# Redesigning a minibinder against a cyanobacterial SH3 domain-containing protein

The target is an SH3 domain-containing protein from Cyanobacteriota.

Target sequence: MKRQTLHPFLTTTLATILFGLTATRLLADPISITSDFSAPVTRSGQSGGAVDSNDCGFVPSAPQEVIQVSERMNYLRMSVESEGENPTLLVKGPNGRFCILADSGDGASMSGVWMPGTYEVYVGDEQGQNHQYTLRLSTQQ

Starting binder: QKKDSDLFIFFEPEGNTLTVSIYDPDGNLYEFEFEKDSKPSLTFKNGKLYMTLNGKTYELTKAQ

Folding the sequences together gives this model.
């Protein structure tokens, strides 16, 4: 006794959970710099974005990092190294806006005195490309 | 020989003014000042430092 089974085509609706979302969650996790800051902080990301800054290349609409400095730091080094050429480093801080273009290089840094306040950090690209970068914060060179 | 664009930045507040010293990758010094609330935009590009303040852009000169 053998039964022949029919296999209707099963339309499987795959519930695609679009998690495509959300590098922006990293922006809600600021880096806090207090007087006991001693270990380097390293962050990775993608340079560039859709916003033409006019003088600092193409940047994202939201900062890749937010740094909160609670008291004056007599020395803090922030550096970016990109896997591509021509990254930019754009920092919007309590005393103004700073932009550093790497020009023909793949890295830029801003070191020295950091006054208390909130710093929004963008890693841009002069050509509008996207490249992997590494950002470091350190009290040492 | 490739150079990173490394800036060293020092602030000296004095009353309503910030005096700023910036050393470029070649060790050249820029010294300038601005009112604390003016919030200039500074751009280092092609070995030159530019300041935009009140919608006007200046190329800053290196201190000797």
């Amino acid at each position: 006794m053998k039964r022949q089974t029919l296999h209707p085509f099963l339309t499987t609706t795959l519930a695609t959970i679009l998690f495509g979302l959300t590098a922006t969650r990293l922006l809600a996790d600021p880096i806090s710099i207090t007087s006991d800051f001693s270990a380097p902080v390293t962050r990775s990301g993608q340079s560039g974005g859709a916003v033409d800054s006019n003088d600092c290349g193409f940047v994202p609409s939201a900062p890749q990092e937010v740094i909160q400095v609670s008291e004056r730091m007599n020395y803090l080094r922030m550096s970016v190294e990109s896997e591509g050429e021509n990254p930019t480093l754009l920092v919007k801080g309590p005393n103004g806006r700073f932009c550093i273009l790497a020009d023909s290089g793949d890295g830029a840094s801003m070191s020295g005195v950091w006054m208390p306040g909130t710093y929004e950090v963008y890693v841009g690209d002069e050509q509008g490309q996207n490249h992997q970068y590494t950002l470091r914060l350190s009290t040492q060179q | 020989q490739k150079k990173d664009s490394d800036l060293f930045i020092f602030f000296e507040p004095e009353g309503n003014t910030l005096t700023v010293s910036i050393y470029d990758p070649d060790g050249n010094l820029y010294e300038f000042e601005f009112e604390k609330d003016s919030k200039p935009s500074l751009t280092f590009k092609n070995g030159k430092l530019y300041m935009t303040l009140n919608g006007k852009t200046y190329e800053l000169t290196k201190a000797q």

All structures and binding outcomes here are computational predictions, and none comes from an assay.

## Round 1: S5A and T43V

If S5A and T43V go into the binder, binding is predicted to improve. Ser5, in the binder's first strand, hydrogen-bonds to the backbone of target Leu101. Ala5 trades that for packing against target Ala108, keeping its backbone bonds to Gly107 and Ser109. In the binder's fourth strand, Val43 replaces threonine's hydrogen bond to target Asp55 with simple packing, while binder Lys2 loses its salt bridge to target Asp106.

Small nonpolar side chains may fit these sites better, though either change could be responsible. This design becomes the current lead.

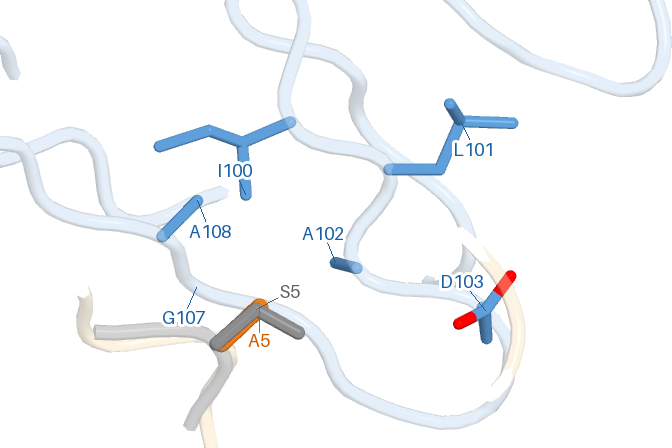
S5A, with the old side chain in gray, the new one in orange, and target residues including Leu101, Gly107 and Ala108 in blue. In every panel, a dashed line is a polar contact in that particular model; the text goes by what most predictions agree on, which may be fewer bonds.

## Round 2: K3F and F34Y

With K3F and F34Y, the modelled interface is likely on a par with the current lead's. Binder Lys3 only grazes target Gly105, and Phe3 finds no lasting partner. Binder Phe34 rests against target Asn95, whereas Tyr34 hydrogen-bonds to that residue's backbone. The new bond brings the pair no net benefit, and neither change is kept.

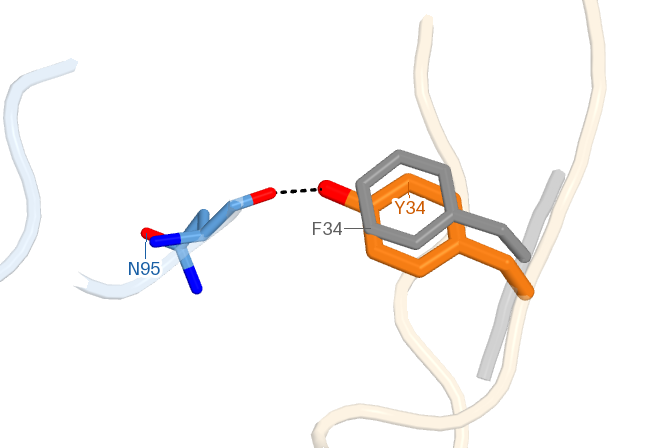
F34Y beside target Asn95.

## Round 3: D4M and F11P

The D4M/F11P mutant is expected to bind more tightly than the current lead. Binder Asp4 holds a negative charge near target Glu81 and Asp106. Met4 removes that charge and lies against target Glu81, Gly107 and Ala108. Pro11 keeps phenylalanine's contacts with target Val113 and Met115. Nearby, binder Asp6 gains a salt bridge to target Arg77, and binder Pro13 reaches Met115.

Relief of charge repulsion is a plausible reason, but the proline may contribute too. Both changes join the current lead.

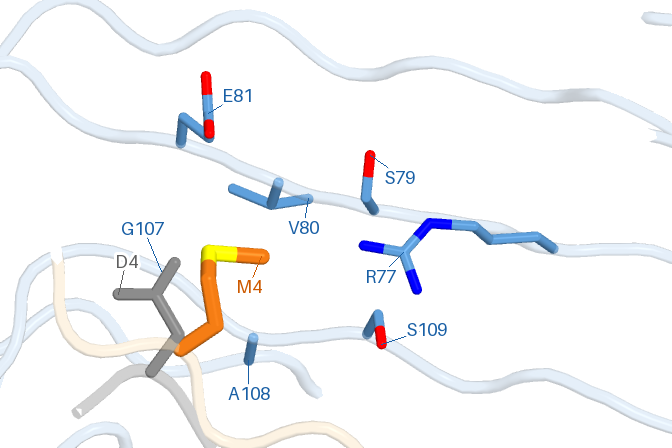
D4M among target residues including Arg77, Glu81, Gly107 and Ala108.

## Round 4: V20H and S41E

The V20H and S41E substitutions are predicted to reduce affinity. Binder Ser41 hydrogen-bonds to target Arg97. Glu41 still touches the arginine, but loses the bond and brings a negative charge close to target Asp55. Binder position 20 has no stable target contact either way, so any harm from histidine is presumably indirect. The current lead stays.

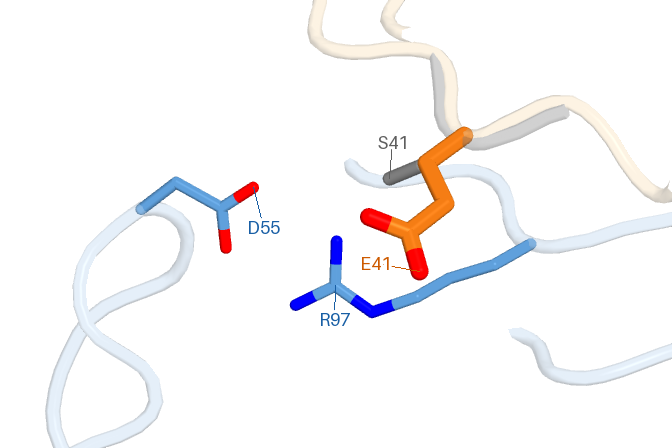
S41E with target Asp55 and Arg97.

## Round 5: I9V and F44Y

If the binder takes on I9V and F44Y, predicted binding weakens. Binder Ile9 sits against target Phe98 and Met110 and makes backbone bonds with Ser111 and Val113, whereas Val9 merely brushes Ser111. Binder Tyr44 retains the backbone bonds to target Cys99 and Leu101 but loses phenylalanine's contact with Ile100. Thinner hydrophobic packing at either site could explain the decline, and both changes are dropped.

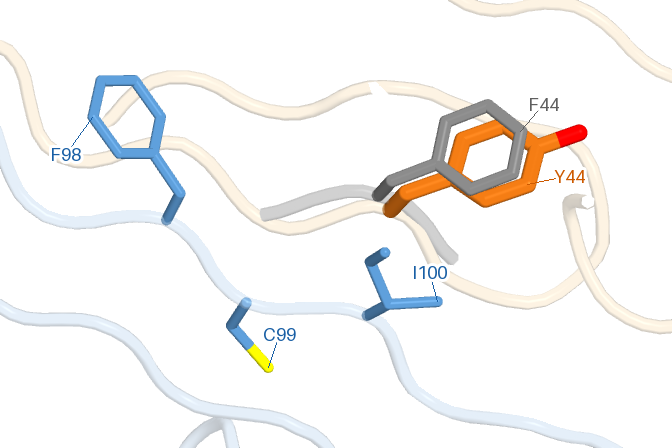
F44Y alongside target Phe98, Cys99 and Ile100.

## Round 6: K3V and I9P

With K3V and I9P, the computed interface is likely far worse than the current lead's. Binder Val3 exchanges lysine's backbone bond to target Asp106 for contacts with Ile100 and Ala108. Pro9 loses isoleucine's firm packing and its backbone bonds to target Ser111 and Val113. Proline has no amide hydrogen to donate, so it probably interrupts the strand pairing here. Neither change carries forward.

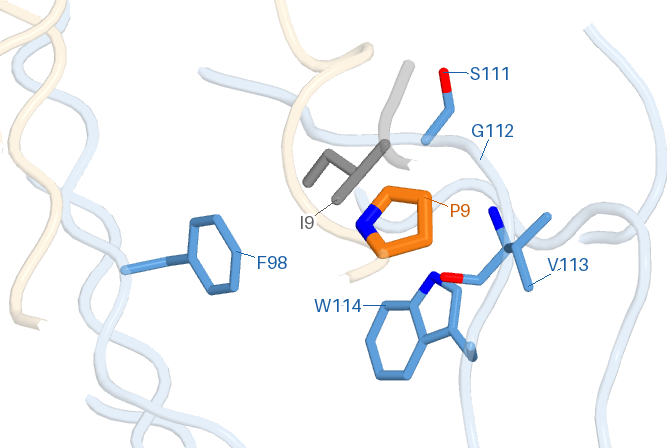
I9P near target Phe98, Ser111, Val113 and Trp114, with the old binder overlaid on the new pose.

## Round 7: I9V and K36T

The I9V/K36T mutant is predicted to bind much less tightly than the current lead. This time binder Val9 keeps isoleucine's partners, including target Phe98 and Met110, and Thr36 gives up only lysine's glancing touch on target Asn95. The contacts do not explain so large a drop. The pair is set aside.

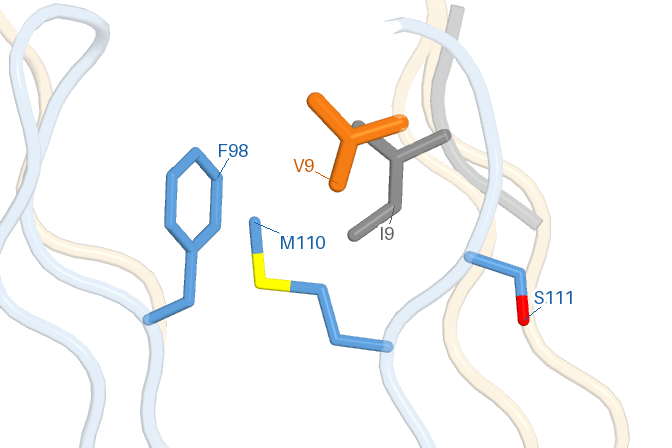
I9V with target Phe98, Met110 and Ser111.

## Round 8: L7F and G47A

The L7F and G47A substitutions are neutral for predicted affinity. Like leucine, binder Phe7 lies against target Phe98 and Ile100 and pairs with the backbone of Ser109 and Ser111. Ala47 loses a faint contact with target Asp103. Binder Ile22 and Phe44 come off Phe98 and Ile100 respectively, so the larger ring may simply take over its neighbours' space. The current lead is unchanged.

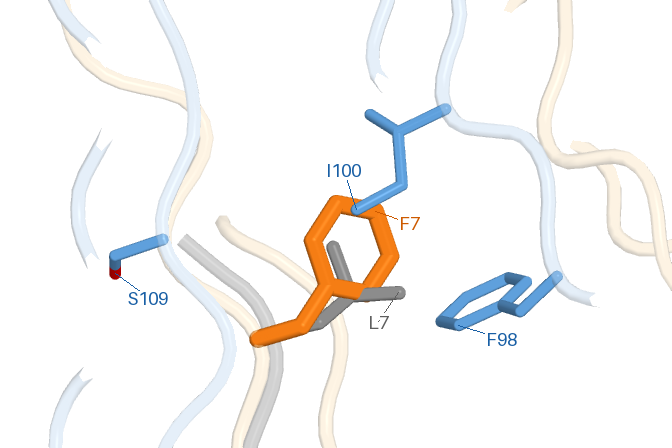
L7F next to target Phe98, Ile100 and Ser109.

## Round 9: I9T and F34A

If I9T and F34A are introduced, binding is expected to weaken sharply. Binder Thr9 still meets target Phe98 but loses Met110 and the backbone bonds to Ser111 and Val113. A hydroxyl probably suits this greasy patch poorly. Ala34 sheds only a marginal contact with target Asn95, although removing the ring could also loosen the binder's fold. Neither is kept.

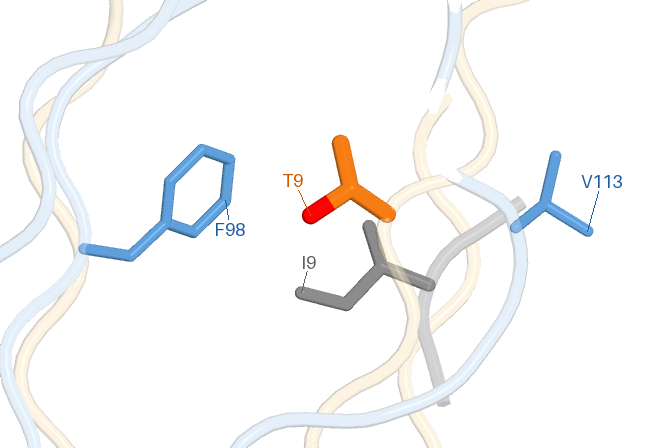
I9T near target Phe98 and Val113, with the old binder superimposed on the new pose.

## Round 10: F8Q and S41Q

For F8Q with S41Q, the predicted interface is about as good as the current lead's. Binder Gln8 only skims target Ser111, where phenylalanine packs more firmly. Gln41 stays against target Arg97 without serine's hydrogen bond. That bond therefore looks dispensable, which points to the added charge or to His20 as the trouble in round 4. The current lead stands.

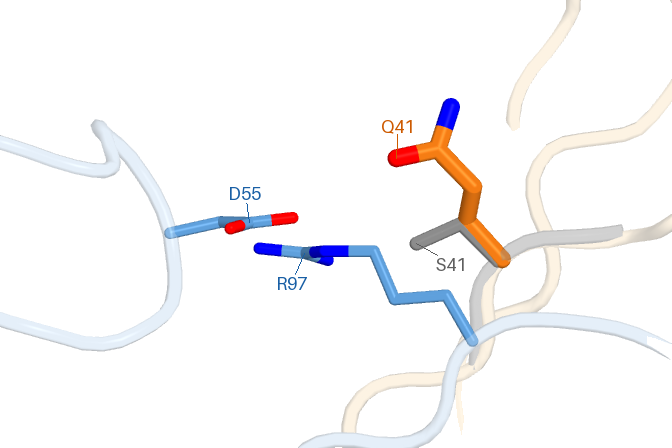
S41Q beside target Asp55 and Arg97.

## Round 11: K36T and K45L

The K36T/K45L mutant is modelled as binding far more weakly than the current lead. Binder Leu45 touches target Leu101 as lysine does, and Thr36 again loses the light contact with target Asn95. However, the binder shifts position, taking its Lys2 off target Asp106 and its Met4 off target Glu81 and Gly107. K36T is a suspect, being shared with round 7, but is not isolated in either case. Both changes are discarded.

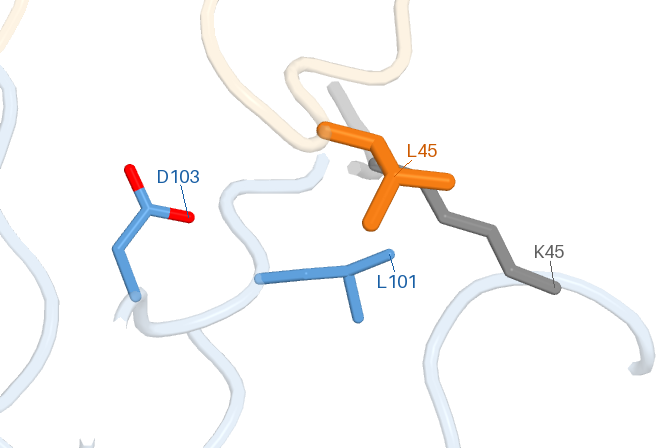
K45L with target Leu101 and Asp103.

## Round 12: F10L and N46H

The F10L and N46H substitutions leave computed affinity about where it is. Binder His46 keeps asparagine's backbone hydrogen bond to target Asp103 and adds one from its side chain. Leu10 swaps packing on target Gly112 for a slight touch on Val113, and binder Phe44 loses target Ile100. Gains and losses may cancel, and the current lead remains.

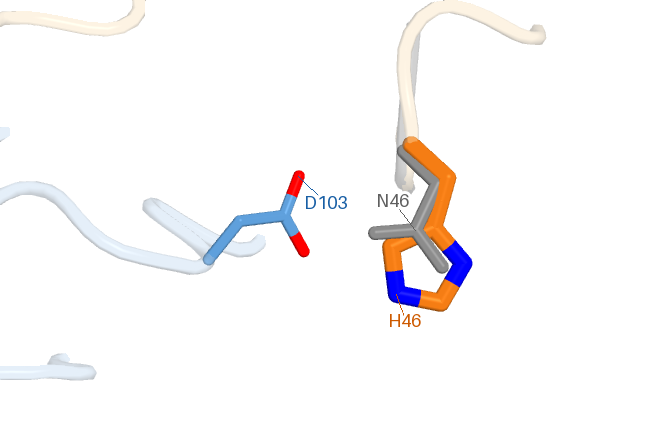
N46H by target Asp103, with the old binder laid over the new pose.

## Round 13: K2A and K45V

If K2A and K45V are made together, predicted binding falls steeply. Binder Lys2 packs against target Asp106 and forms a salt bridge with it in the current lead, and Ala2 does neither. Val45 still contacts target Leu101, but binder Ile22 and Leu49 leave target Phe98. Losing positive charge near the target's acidic Asp103–Asp106 loop may be the cost, though the two lysines' shares cannot be separated. The pair is dropped.

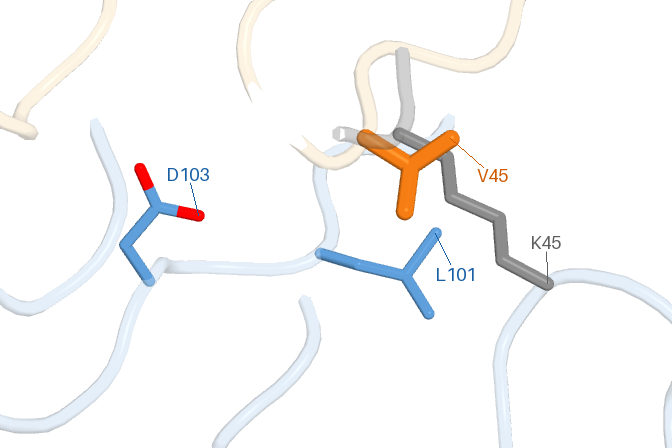
K45V near target Leu101 and Asp103.

## Round 14: L18E and F34L

With L18E and F34L, the modelled interface is likely worse than the current lead's. Binder Leu18 rests on target Asn95 and Phe34 grazes it, but neither replacement holds on. Binder Pro11 and Pro13 also lose target Met115, and binder Leu7 loses target Phe98. A charge in place of leucine may unsettle the surrounding packing. Neither change is adopted.

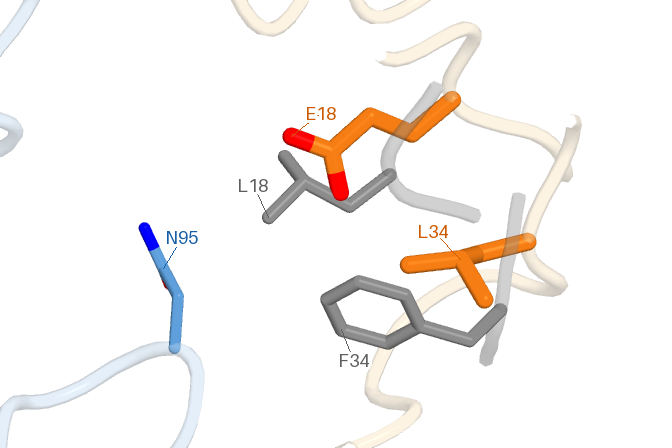
L18E and F34L around target Asn95.

## Round 15: K39M and L42N

The K39M/L42N mutant is expected to bind far less well than the current lead. Binder Met39 settles against target Pro94 and Gly96, which lysine only brushes. Asn42 keeps leucine's backbone bonds to target Arg97 and Cys99 and its contact with Phe98, even adding a bond to the Arg97 backbone. Yet binder Ile22 and Leu49 lose Phe98, suggesting that a polar amide disrupts this hydrophobic cluster. The current lead is retained.

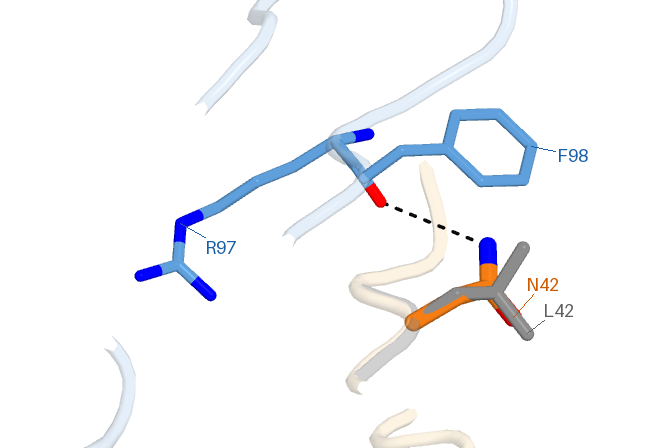
L42N with target Arg97 and Phe98.

## Round 16: I9L and F34S

The I9L and F34S substitutions lower predicted affinity. Binder Leu9 preserves the backbone pairing and contact with target Phe98 but misses Met110, while binder Leu7, Ile22 and Leu49 all lose Phe98. Side-chain shape may matter here as well as hydrophobicity. Ser34, which removes a ring and a faint contact with target Asn95, could share the blame. Both are left behind.

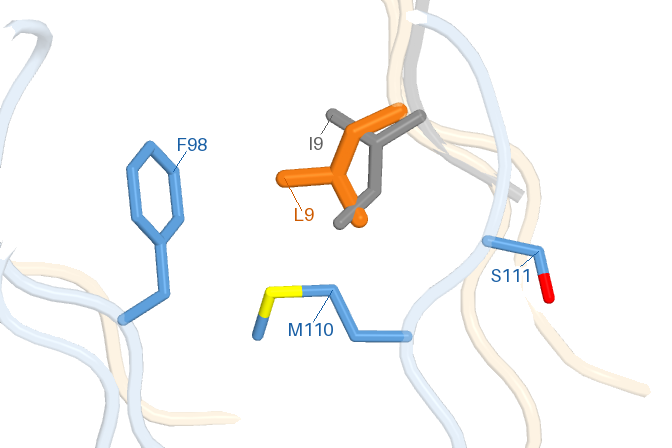
I9L beside target Phe98, Met110 and Ser111.

## Round 17: L42W and L49Y

If L42W and L49Y enter the binder, binding is predicted to weaken greatly. Binder Trp42 keeps leucine's backbone bonds and still meets target Phe98, but Tyr49 loses the contact Leu49 makes with that ring. Binder Ala5 also comes off target Ala108. Two bulky aromatics may overcrowd a space suited to leucines, and neither is kept.

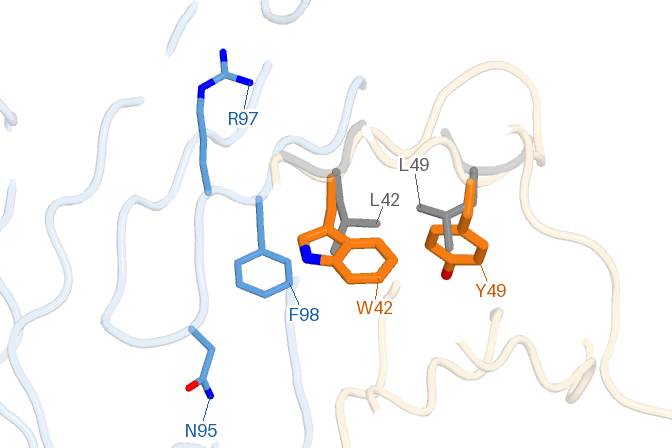
L42W and L49Y with target Asn95, Arg97 and Phe98.

## The resulting design: D4M, S5A, F11P and T43V

The best design overall is the one from round 3. It is predicted to bind far better than the starting binder, and its interface is modelled with confidence.

Final binder: QKKMADLFIFPEPEGNTLTVSIYDPDGNLYEFEFEKDSKPSLVFKNGKLYMTLNGKTYELTKAQ

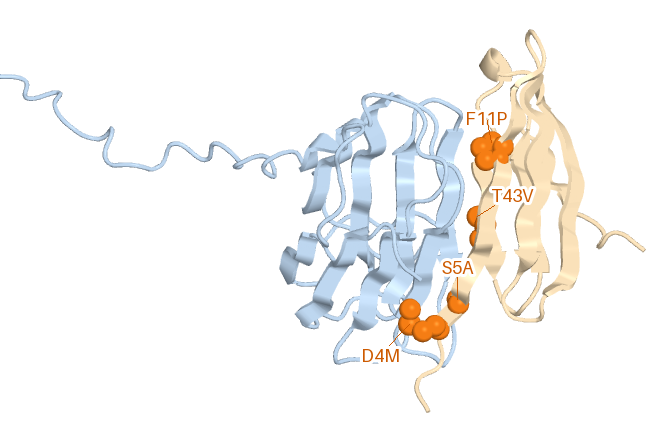
The final complex, with the target in pale blue, the binder in pale orange, and the side chains changed by D4M, S5A, F11P and T43V as orange spheres.

## What this target wants from a binder

The predictions favor backbone pairing along two target segments: binder residues 3 to 9 with target Asp106 to Val113, and binder residues 40 to 44 with target Arg97 to Leu101. Between them, binder Leu7, Ile9, Ile22, Leu42, Phe44 and Leu49 cover the hydrophobic patch of target Phe98, Ile100 and Met110.

Because the changes come in pairs, individual preferences are inferences. On the binder, the predictions favor isoleucine at 9, leucines at 18, 42 and 49, uncharged methionine at 4, small nonpolar residues at 5 and 43, and lysines at 2, 36 and 45. Proline fits at 11. Positions 7, 8, 10 and 46 tolerate the replacements tried, as position 41 does glutamine.

They disfavor acidic side chains near target Asp55, Glu81 or Asp106, proline within the paired stretch of the first strand, and polar or oversized residues in the cluster around target Phe98. Preserving that cluster appears to matter more than adding hydrogen bonds at its edge.